Designing a minibinder against a Streptomyces GAF domain protein

A phenylalanine on one of the target's helices stands out in this site, sharing it with a proline, several other nonpolar side chains and a scattering of arginines. The target is a GAF domain-containing protein from Streptomyces, and the binder is a 75-residue minibinder. Every structure and binding outcome here is predicted by computation, and none has been measured.

Target sequence: MPTFDVVTGRHDRVPRDEERNARLAFFQRKDLLVDRPIPRLDELAHNAGQEAAELVSNTTGFLAMVNLMKDGYQYFAGLWVPPVSGGESQAALAEPPPEDRYMERTSGWCVHTMDRRTALPLDNVFDYPRWLGKAVHQLGARSYLGTPLIDEATGLCFGTFCLVGRETTEWGRPGVSLAKSYAGQAMEHINELPDHPLPPSEH

Starting binder: QKRNRGNLIYNSYPSEEIVQAFYDFFDYVEEFIEKEDKLEDDDDDDEEDEENLMKQYRERVEEFFRKLDELEKKL

Modelled complex:
């Protein structure tokens, strides 16, 4: 049986990862190379997903993520998954499984948000056929809004704050403002993390 | 069919028919992109031809979602 991902040979349509080493050095300095959930970032994702759903009167909710672009993959250090319709409240309180916090670097739209370095609202991801890939079936994605996470001291973009919906969404200025606000709060927390004097790496 | 809790929004494995529908749709998307590139490179094609190609693309996307809805109702 042919797999859906064979068609996504669209890896040629993603930006080259020219800032990879700078991001890894930033993560090493902030002790973010270890892939772990960060409770404050999970809380921000949760609040953002709920506020976005109320803002646009969405019925299927939004995935919300604080995404750290690692080496060839995305790690969701903050993650909120909306409850399934009719789901139990205890299931809604459970932490997502660890595997849900990972995606390939080339999947989804965050590479484009990072490349453009400004918010990227996609009301309907199918309006952008050159960017379609496996995130469409893996997430059931119909809409996307990402905001880059940029270290103001260095100008380095190392990730995104983003929302993914199962319905088309008219984001508008209110949606972009909401995403920028939560990206700012995520950056505030990341900037407060202590710097670590790590040994130099030669490998 | 097995369910997979690793899908953030969609927590089940799609059927073979759904997988094939995605495969067929993405084959069409590549075909669309090639046609769009040829219109840009070719000759005297006008704005109407590009508009017609985009209209066909949007209709194909709608057809794809209708097919997914039908296949999901069988499950």
């Amino acid at each position: 049986m042919p797999t859906f991902d064979v068609v996504t040979g669209r890896h040629d349509r993603v930006p080259r990862d020219e800032e990879r080493n700078a991001r890894l050095a930033f993560f090493q300095r902030k002790d973010l190379l270890v892939d772990r959930p960060i409770p404050r970032l999970d809380e921000l994702a949760h609040n953002a997903g709920q506020e976005a759903a109320e803002l646009v009167s969405n019925t299927t909710g939004f995935l919300a993520m604080v995404n750290l672009m690692k080496d060839g993959y995305q790690y969701f250090a903050g993650l909120w998954v909306p409850p399934v319709s009719g789901g139990e409240s205890q299931a809604a309180l459970a932490e997502p499984p660890p595997e849900d916090r990972y995606m390939e670097r080339t999947s989804g739209w965050c590479v484009h948000t990072m490349d453009r370095r400004t918010a990227l609202p996609l009301d309907n991801v199918f309006d952008y056929p050159r960017w379609l890939g496996k995130a469409v079936h893996q997430l059931g994605a119909r809409s996307y809004l990402g905001t880059p996470l940029i270290d103001e001291a260095t100008g380095l973009c190392f990730g995104t704050f983003c929302l993914v919906g199962r319905e088309t969404t008219e984001w508008g200025r209110p949606g972009v403002s909401l995403a920028k606000s939560y990206a700012g709060q995520a950056m505030e927390h990341i900037n407060e993390l202590p710097d670590h004097p790590l040994p130099p790496s030669e490998h | 069919q097995k369910r997979n809790r690793g899908n953030l929004i969609y927590n089940s494995y799609p059927s073979e028919e759904i997988v094939q529908a995605f495969y067929d749709f993405f084959d069409y998307v590549e075909e669309f992109i090639e046609k769009e590139d040829k219109l840009e490179d070719d000759d005297d094609d006008d704005e109407e031809d590009e508009e017609n190609l985009m209209k066909q693309y949007r209709e194909r996307v709608e057809e794809f979602f209708r097919k997914l809805d039908e296949l999901e109702k069988k499950l």

The binder meets the target through an N-terminal loop and two helices. Each variant is built from the working design, the best so far, and compared with it. Residues belong to the binder unless marked as the target's.

1. Problem: Tell me if Phe64→Pro, in the second helix, compromises predicted binding. Solution: Yes, severely. Phe64 packs against target Phe126, whereas proline makes no steady contact and the binder shifts, with Phe25 picking up target Leu132. Proline lacks a backbone NH, so it probably disturbs the helix as well as removing the packing.

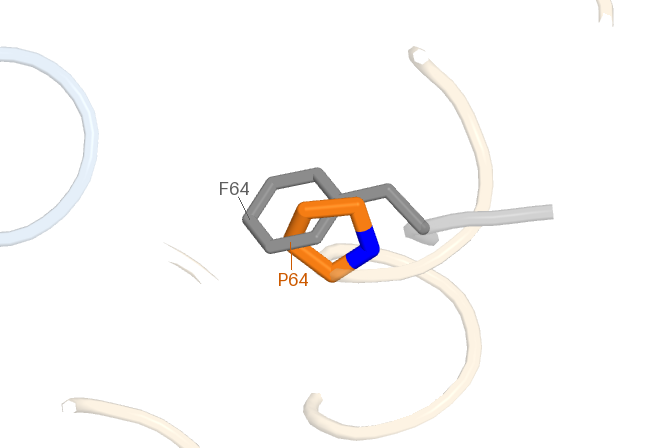
Phe64→Pro, with the old binder laid onto the new pose and no target residue near enough to draw; close-ups show old side chains gray, new ones orange and target residues blue. Each close-up shows one of several predicted models, with close polar atoms joined by dashes; the text goes by what most predictions agree on, which may be fewer bonds.

2. Problem: Does Glu30→Arg, in the first helix, bring about stronger predicted binding? Solution: No; it roughly matches the working design. Glu30 forms salt bridges with target Arg10 and Arg13, while arginine only grazes target Thr8 in a shifted pose. Since even a charge reversal is tolerated, those bridges seem to contribute little.

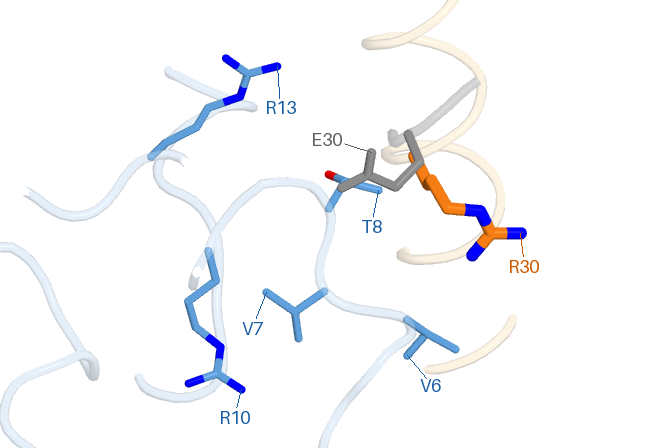
Glu30→Arg with target Val6, Val7, Thr8, Arg10 and Arg13.

3. Problem: In the model, do Val19→Leu and Phe26→Leu, both in the first helix, tighten or loosen the complex? Solution: They tighten it, and this variant becomes the working design. Val19 has no steady contact, but the longer leucine reaches target His137. Leu26 keeps target Leu132 and Gly133 and trades target Arg10 for Val136. Tyr23 moves from target Val7 to His137, and Glu30 loses its bridge to target Arg10. Fuller packing around target Val136 and His137 may explain the gain, though neither mutation can be credited alone.

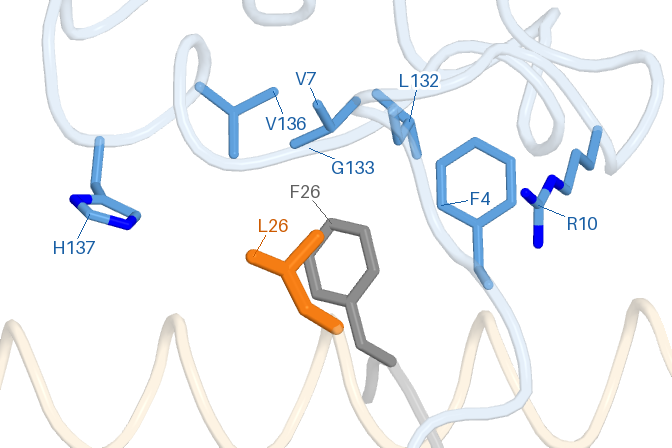
Phe26→Leu with target Phe4, Val7, Arg10, Leu132, Gly133, Val136 and His137.

4. Problem: Tell me if Ile33→Arg with Phe65→Leu, one in each helix, compromises predicted binding. Solution: Yes, it does. Ile33 packs against target Arg13 and Arg130. Arginine keeps both and hydrogen-bonds to the target backbone at Pro129 and Leu132, but brings positive charge close to target Arg13. Leu65 holds target Phe126 yet loses Arg142. The pose shifts, parting Leu26 from target Leu132 and Val29 from target Pro129. Repulsion, lost packing or both could be responsible.

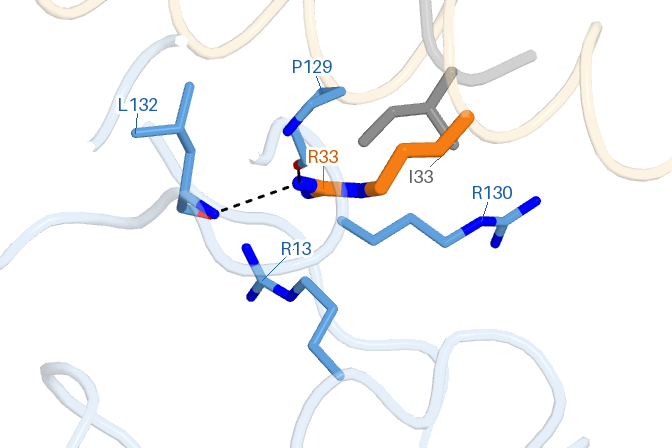
Ile33→Arg with target Arg13, Pro129, Arg130 and Leu132.

5. Problem: Does Leu8→Met in the loop, together with Glu30→Asp, bring about stronger predicted binding? Solution: No; it stays about level. Leu8 packs against target Leu63, Asp100 and Leu139 and shares a backbone hydrogen bond with target Gln138; methionine instead lies against target His137 and Gln138. Asp30 bridges to target Arg10 in place of Arg13. In the shifted pose, Tyr10 gains target Phe62 and Pro82, and Asn11 hydrogen-bonds to target Arg166, perhaps offsetting the losses.

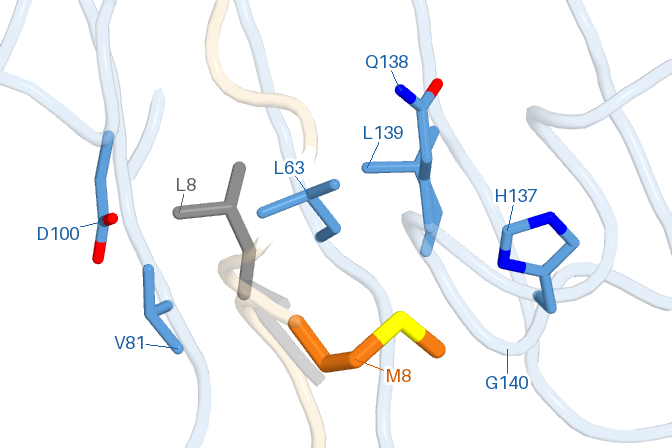
Leu8→Met with target Leu63, Val81, Asp100, His137, Gln138, Leu139 and Gly140.

6. Problem: In the model, do Glu34→Tyr in the first helix and Tyr57→Phe in the second tighten or loosen the complex? Solution: They loosen it. Position 34 has no steady contact either way. Phe57 still packs on target Pro129 but lacks the hydroxyl for Tyr57's hydrogen bond to the backbone of target Phe126. Target Leu132 also passes from Leu26 to Phe25. The missing hydrogen bond is the likelier cause, though it is not tested alone.

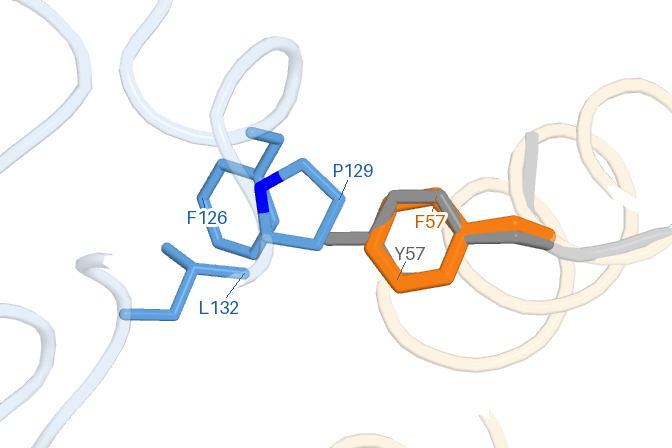
Tyr57→Phe with target Phe126, Pro129 and Leu132.

7. Problem: Tell me if Asp37→Asn, in the first helix, with Phe65→Gln compromises predicted binding. Solution: Yes, binding is expected to suffer. Asp37's salt bridge to target Arg130 becomes a neutral hydrogen bond, although Glu40 now bridges to that arginine. Gln65 keeps target Phe126 but loses Arg142. An aromatic face suits packing against an arginine, so its removal may matter, as may the lost charge.

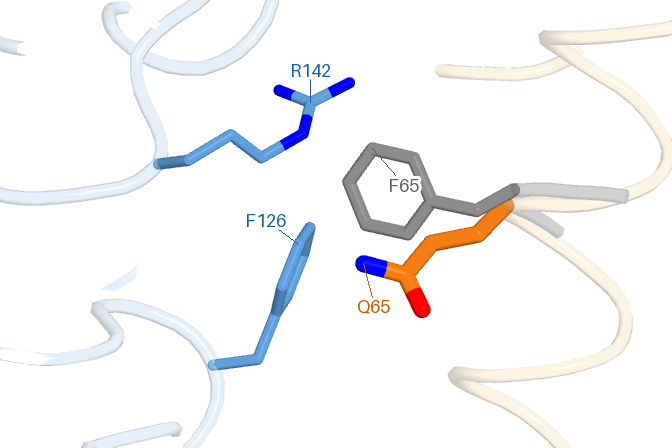
Phe65→Gln with target Phe126 and Arg142.

8. Problem: Does Val29→Ala, in the first helix, bring about stronger predicted binding? Solution: No, it weakens. Valine packs against target Pro129, while alanine only brushes target Pro129 and Leu132. Ile33 gains contact with the proline, apparently without making up the difference. This lone mutation suggests that position 29 needs more nonpolar bulk than a methyl group.

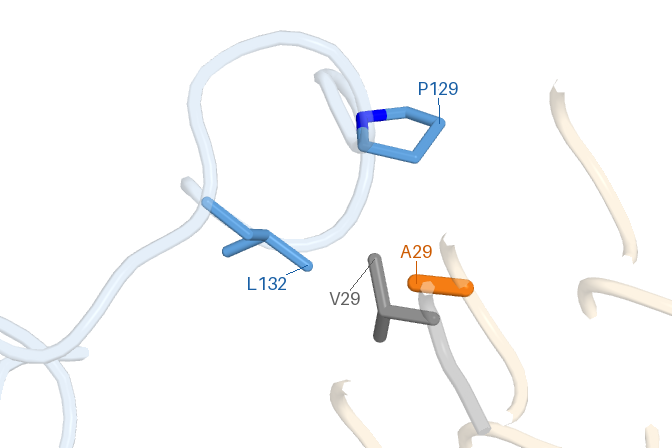
Val29→Ala with target Pro129 and Leu132.

9. Problem: In the model, do Asn11→Gln in the loop and Tyr57→Trp tighten or loosen the complex? Solution: They loosen it greatly. Asn11 packs on target Val84, which glutamine scarcely reaches. Trp57 keeps the hydrogen bond to target Phe126 and the packing on Pro129, and adds target Leu132. However, Leu26 loses target Leu132 and Val29 loses target Pro129, while Glu40 gains a bridge to target Arg130. The larger ring may crowd out its neighbours, though the loop mutation could share the blame.

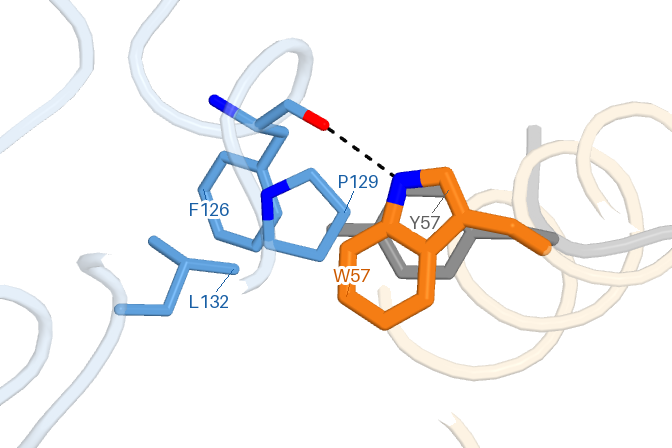
Tyr57→Trp with target Phe126, Pro129 and Leu132.

10. Problem: Tell me if Glu34→Asp compromises predicted binding. Solution: No, it is essentially intact. Neither acid touches the target steadily, so shortening the side chain while keeping its charge probably has little to disturb.

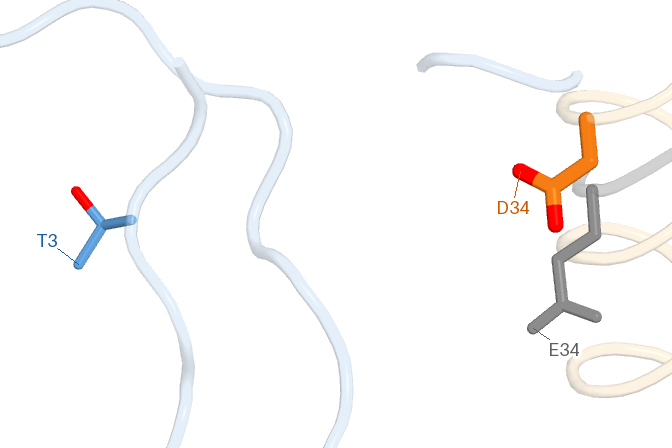
Glu34→Asp with target Thr3.

11. Problem: Does Asn7→Gln in the loop, together with Val29→Pro, bring about stronger predicted binding? Solution: No, it is far weaker, and the binder cannot be placed with confidence. In the working design, Asn7 hydrogen-bonds to the backbone of target His137 and Val29 packs on target Pro129. A proline within the first helix is a plausible culprit, but no reliable new contacts are available to check this.

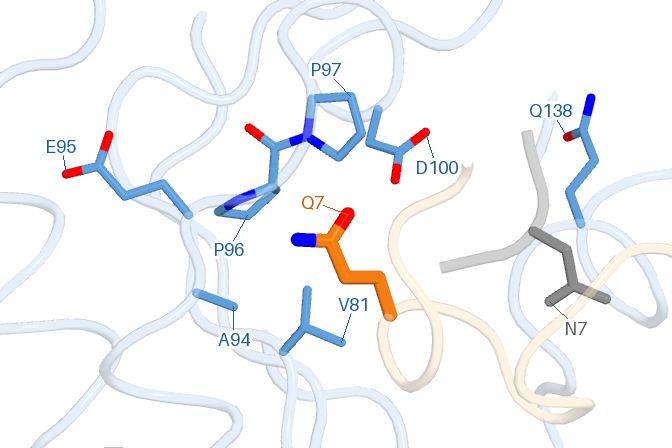
Asn7→Gln, with the variant laid onto the earlier design's pose, beside target Val81, Ala94, Glu95, Pro96, Pro97, Asp100 and Gln138.

12. Problem: In the model, do Arg3→Tyr in the loop and Phe65→Arg tighten or loosen the complex? Solution: They loosen it. Arg3 has no steady partner, whereas tyrosine packs against target Tyr73, Tyr102 and Glu104. Arg65 loses target Arg142 and hardly meets Phe126. Leu26 and Glu30 regain target Arg10, while Tyr23 leaves target His137. Every replacement of Phe65 so far loses target Arg142 and fares worse, which points to the ring, although each comes with another mutation.

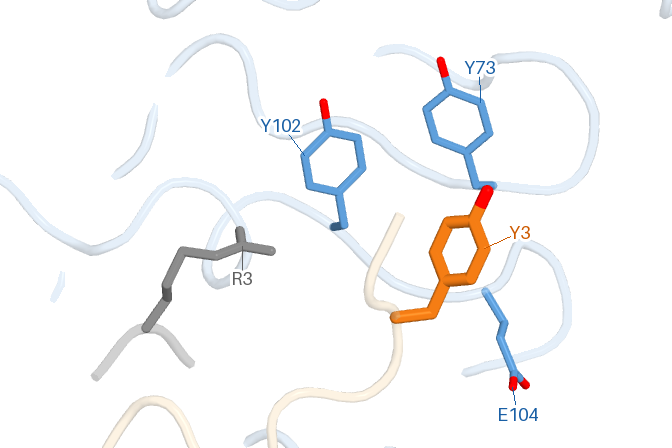
Arg3→Tyr, with the old binder laid onto the new pose, beside target Tyr73, Tyr102 and Glu104.

13. Problem: Tell me if Phe64→Leu compromises predicted binding. Solution: No, it holds about steady. Leucine packs against target Phe126 as phenylalanine does, and Phe25 gains target Leu132. Set beside the proline variant, this suggests that position 64 needs a helix-compatible hydrophobic residue, aromatic or not.

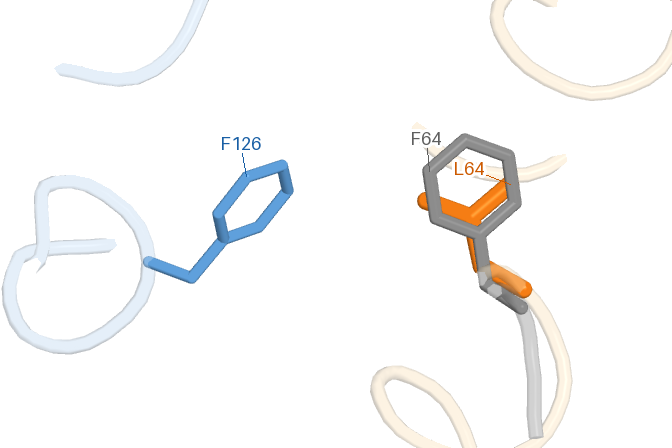
Phe64→Leu with target Phe126.

14. Problem: Does Tyr23→Leu, in the first helix, with Glu30→Asp bring about stronger predicted binding? Solution: No; it is comparable to the working design. Leu23 gives up tyrosine's packing on target His137, while Asp30 bridges to target Arg10 as well as Arg13. Either the effects cancel or both are small, and the tolerance of arginine at position 30 favors the latter.

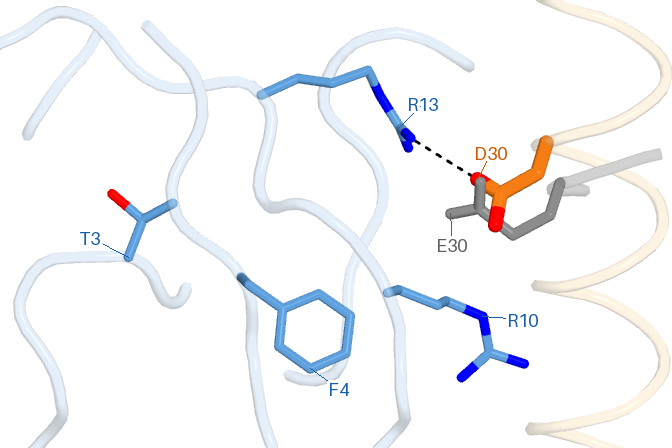
Glu30→Asp with target Thr3, Phe4, Arg10 and Arg13.

15. Problem: In the model, does Asn4→Gly, in the loop, tighten or loosen the complex? Solution: Neither; the modelled complex is about as tight as before. Asn4 has no steady contact and glycine only skims target Glu99, so this side chain appears dispensable.

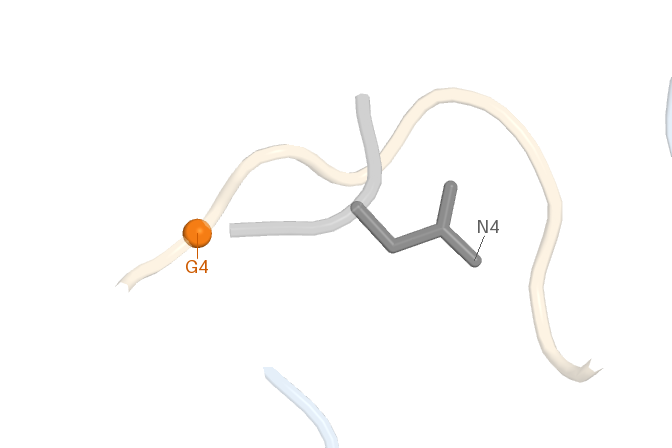
Asn4→Gly, with the old binder laid onto the new pose and no target residue near enough to draw.

16. Problem: Tell me if Phe25→Gln with Leu26→Arg, adjacent in the first helix, compromises predicted binding. Solution: Yes, heavily. Gln25 keeps only a trace of phenylalanine's packing on target Phe126, and Arg26 loses target Leu132, Gly133 and Val136. The binder shifts and Ile33 leaves target Arg13. Val29 gains target Leu132, and Glu30 and Glu72 bridge to target Arg10 and Arg166 respectively, without rescuing the variant. Polar side chains seem poorly suited to this nonpolar surface, though their separate costs are unknown.

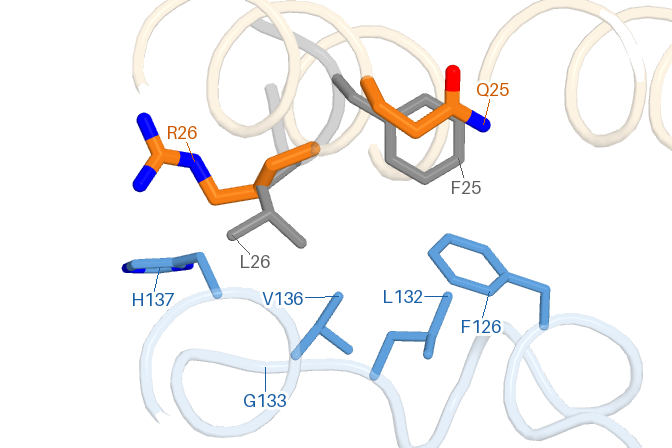
Leu26→Arg and Phe25→Gln with target Phe126, Leu132, Gly133, Val136 and His137.

17. Problem: Does Val61→Ala, in the second helix, bring about stronger predicted binding? Solution: No, it declines. Valine packs on target Phe126, while alanine makes no steady contact, and Leu26 also loses target Leu132. The smaller side chain probably leaves a gap beside the target's ring.

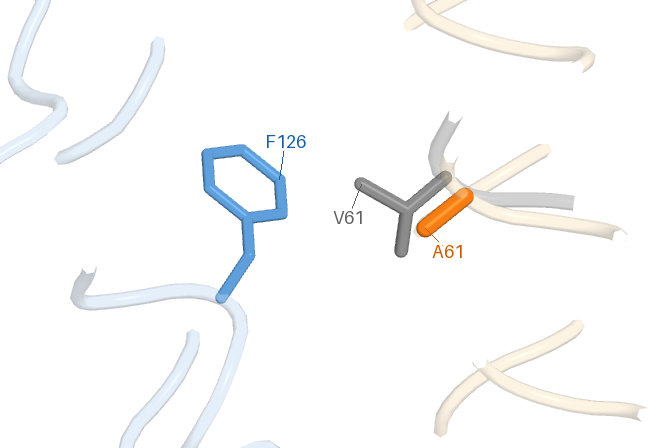
Val61→Ala with target Phe126.

18. Problem: In the model, does Phe22→Tyr, in the first helix, tighten or loosen the complex? Solution: It tightens it, and this variant becomes the working design. Both rings pack against target Val136 and His137. The new contacts arise in the loop, where Tyr10 hydrogen-bonds to the backbone of target Gly61 and packs on target Pro82. The contacts do not show how the added hydroxyl brings this about.

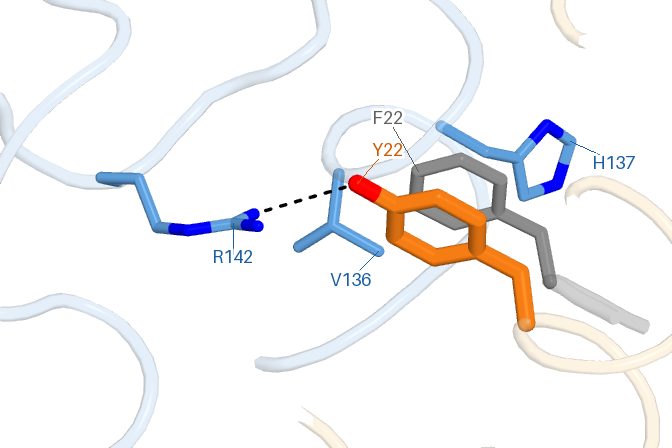
Phe22→Tyr with target Val136, His137 and Arg142.

The best design overall carries Val19→Leu, Phe26→Leu and Phe22→Tyr. It is predicted to bind far better than the starting binder, with a confidently modelled interface.

Final binder: QKRNRGNLIYNSYPSEEILQAYYDFLDYVEEFIEKEDKLEDDDDDDEEDEENLMKQYRERVEEFFRKLDELEKKL

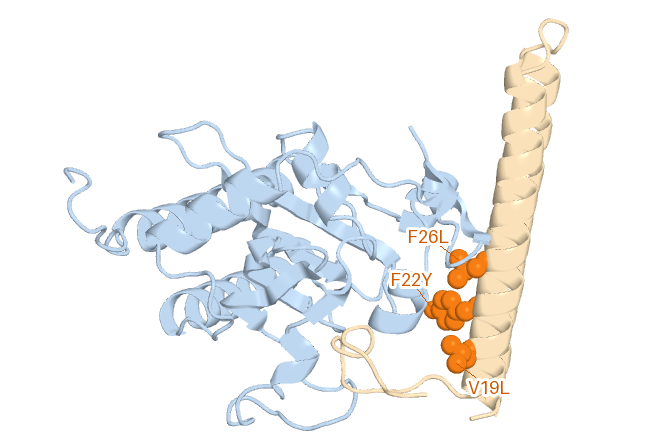
The whole final complex, with the target pale blue, the binder pale orange and side chains that differ from the start as orange spheres.

For this target, the predictions favor nonpolar packing around its Phe126 and Pro129. Val29 and Val61 each do better than alanine, and position 64 accepts phenylalanine or leucine. Phe25, Phe65 and the hydrogen-bonding Tyr57 appear worth keeping, on the evidence of paired mutations. Along the target's Leu132 to His137 stretch, the favored set is Leu19, Tyr22 and Leu26.

In the final model, Leu8 and Ile9 cover target Leu63 and Leu139, Tyr10 hydrogen-bonds to the target backbone, and Glu36 and Asp37 pair with target Arg130, though none of these is tested alone. Positions 4 and 30 look permissive, and position 34 takes either acid. The predictions argue against proline within the helices, against small or polar residues in the nonpolar core and, more tentatively, against arginine at 33 or tryptophan at 57.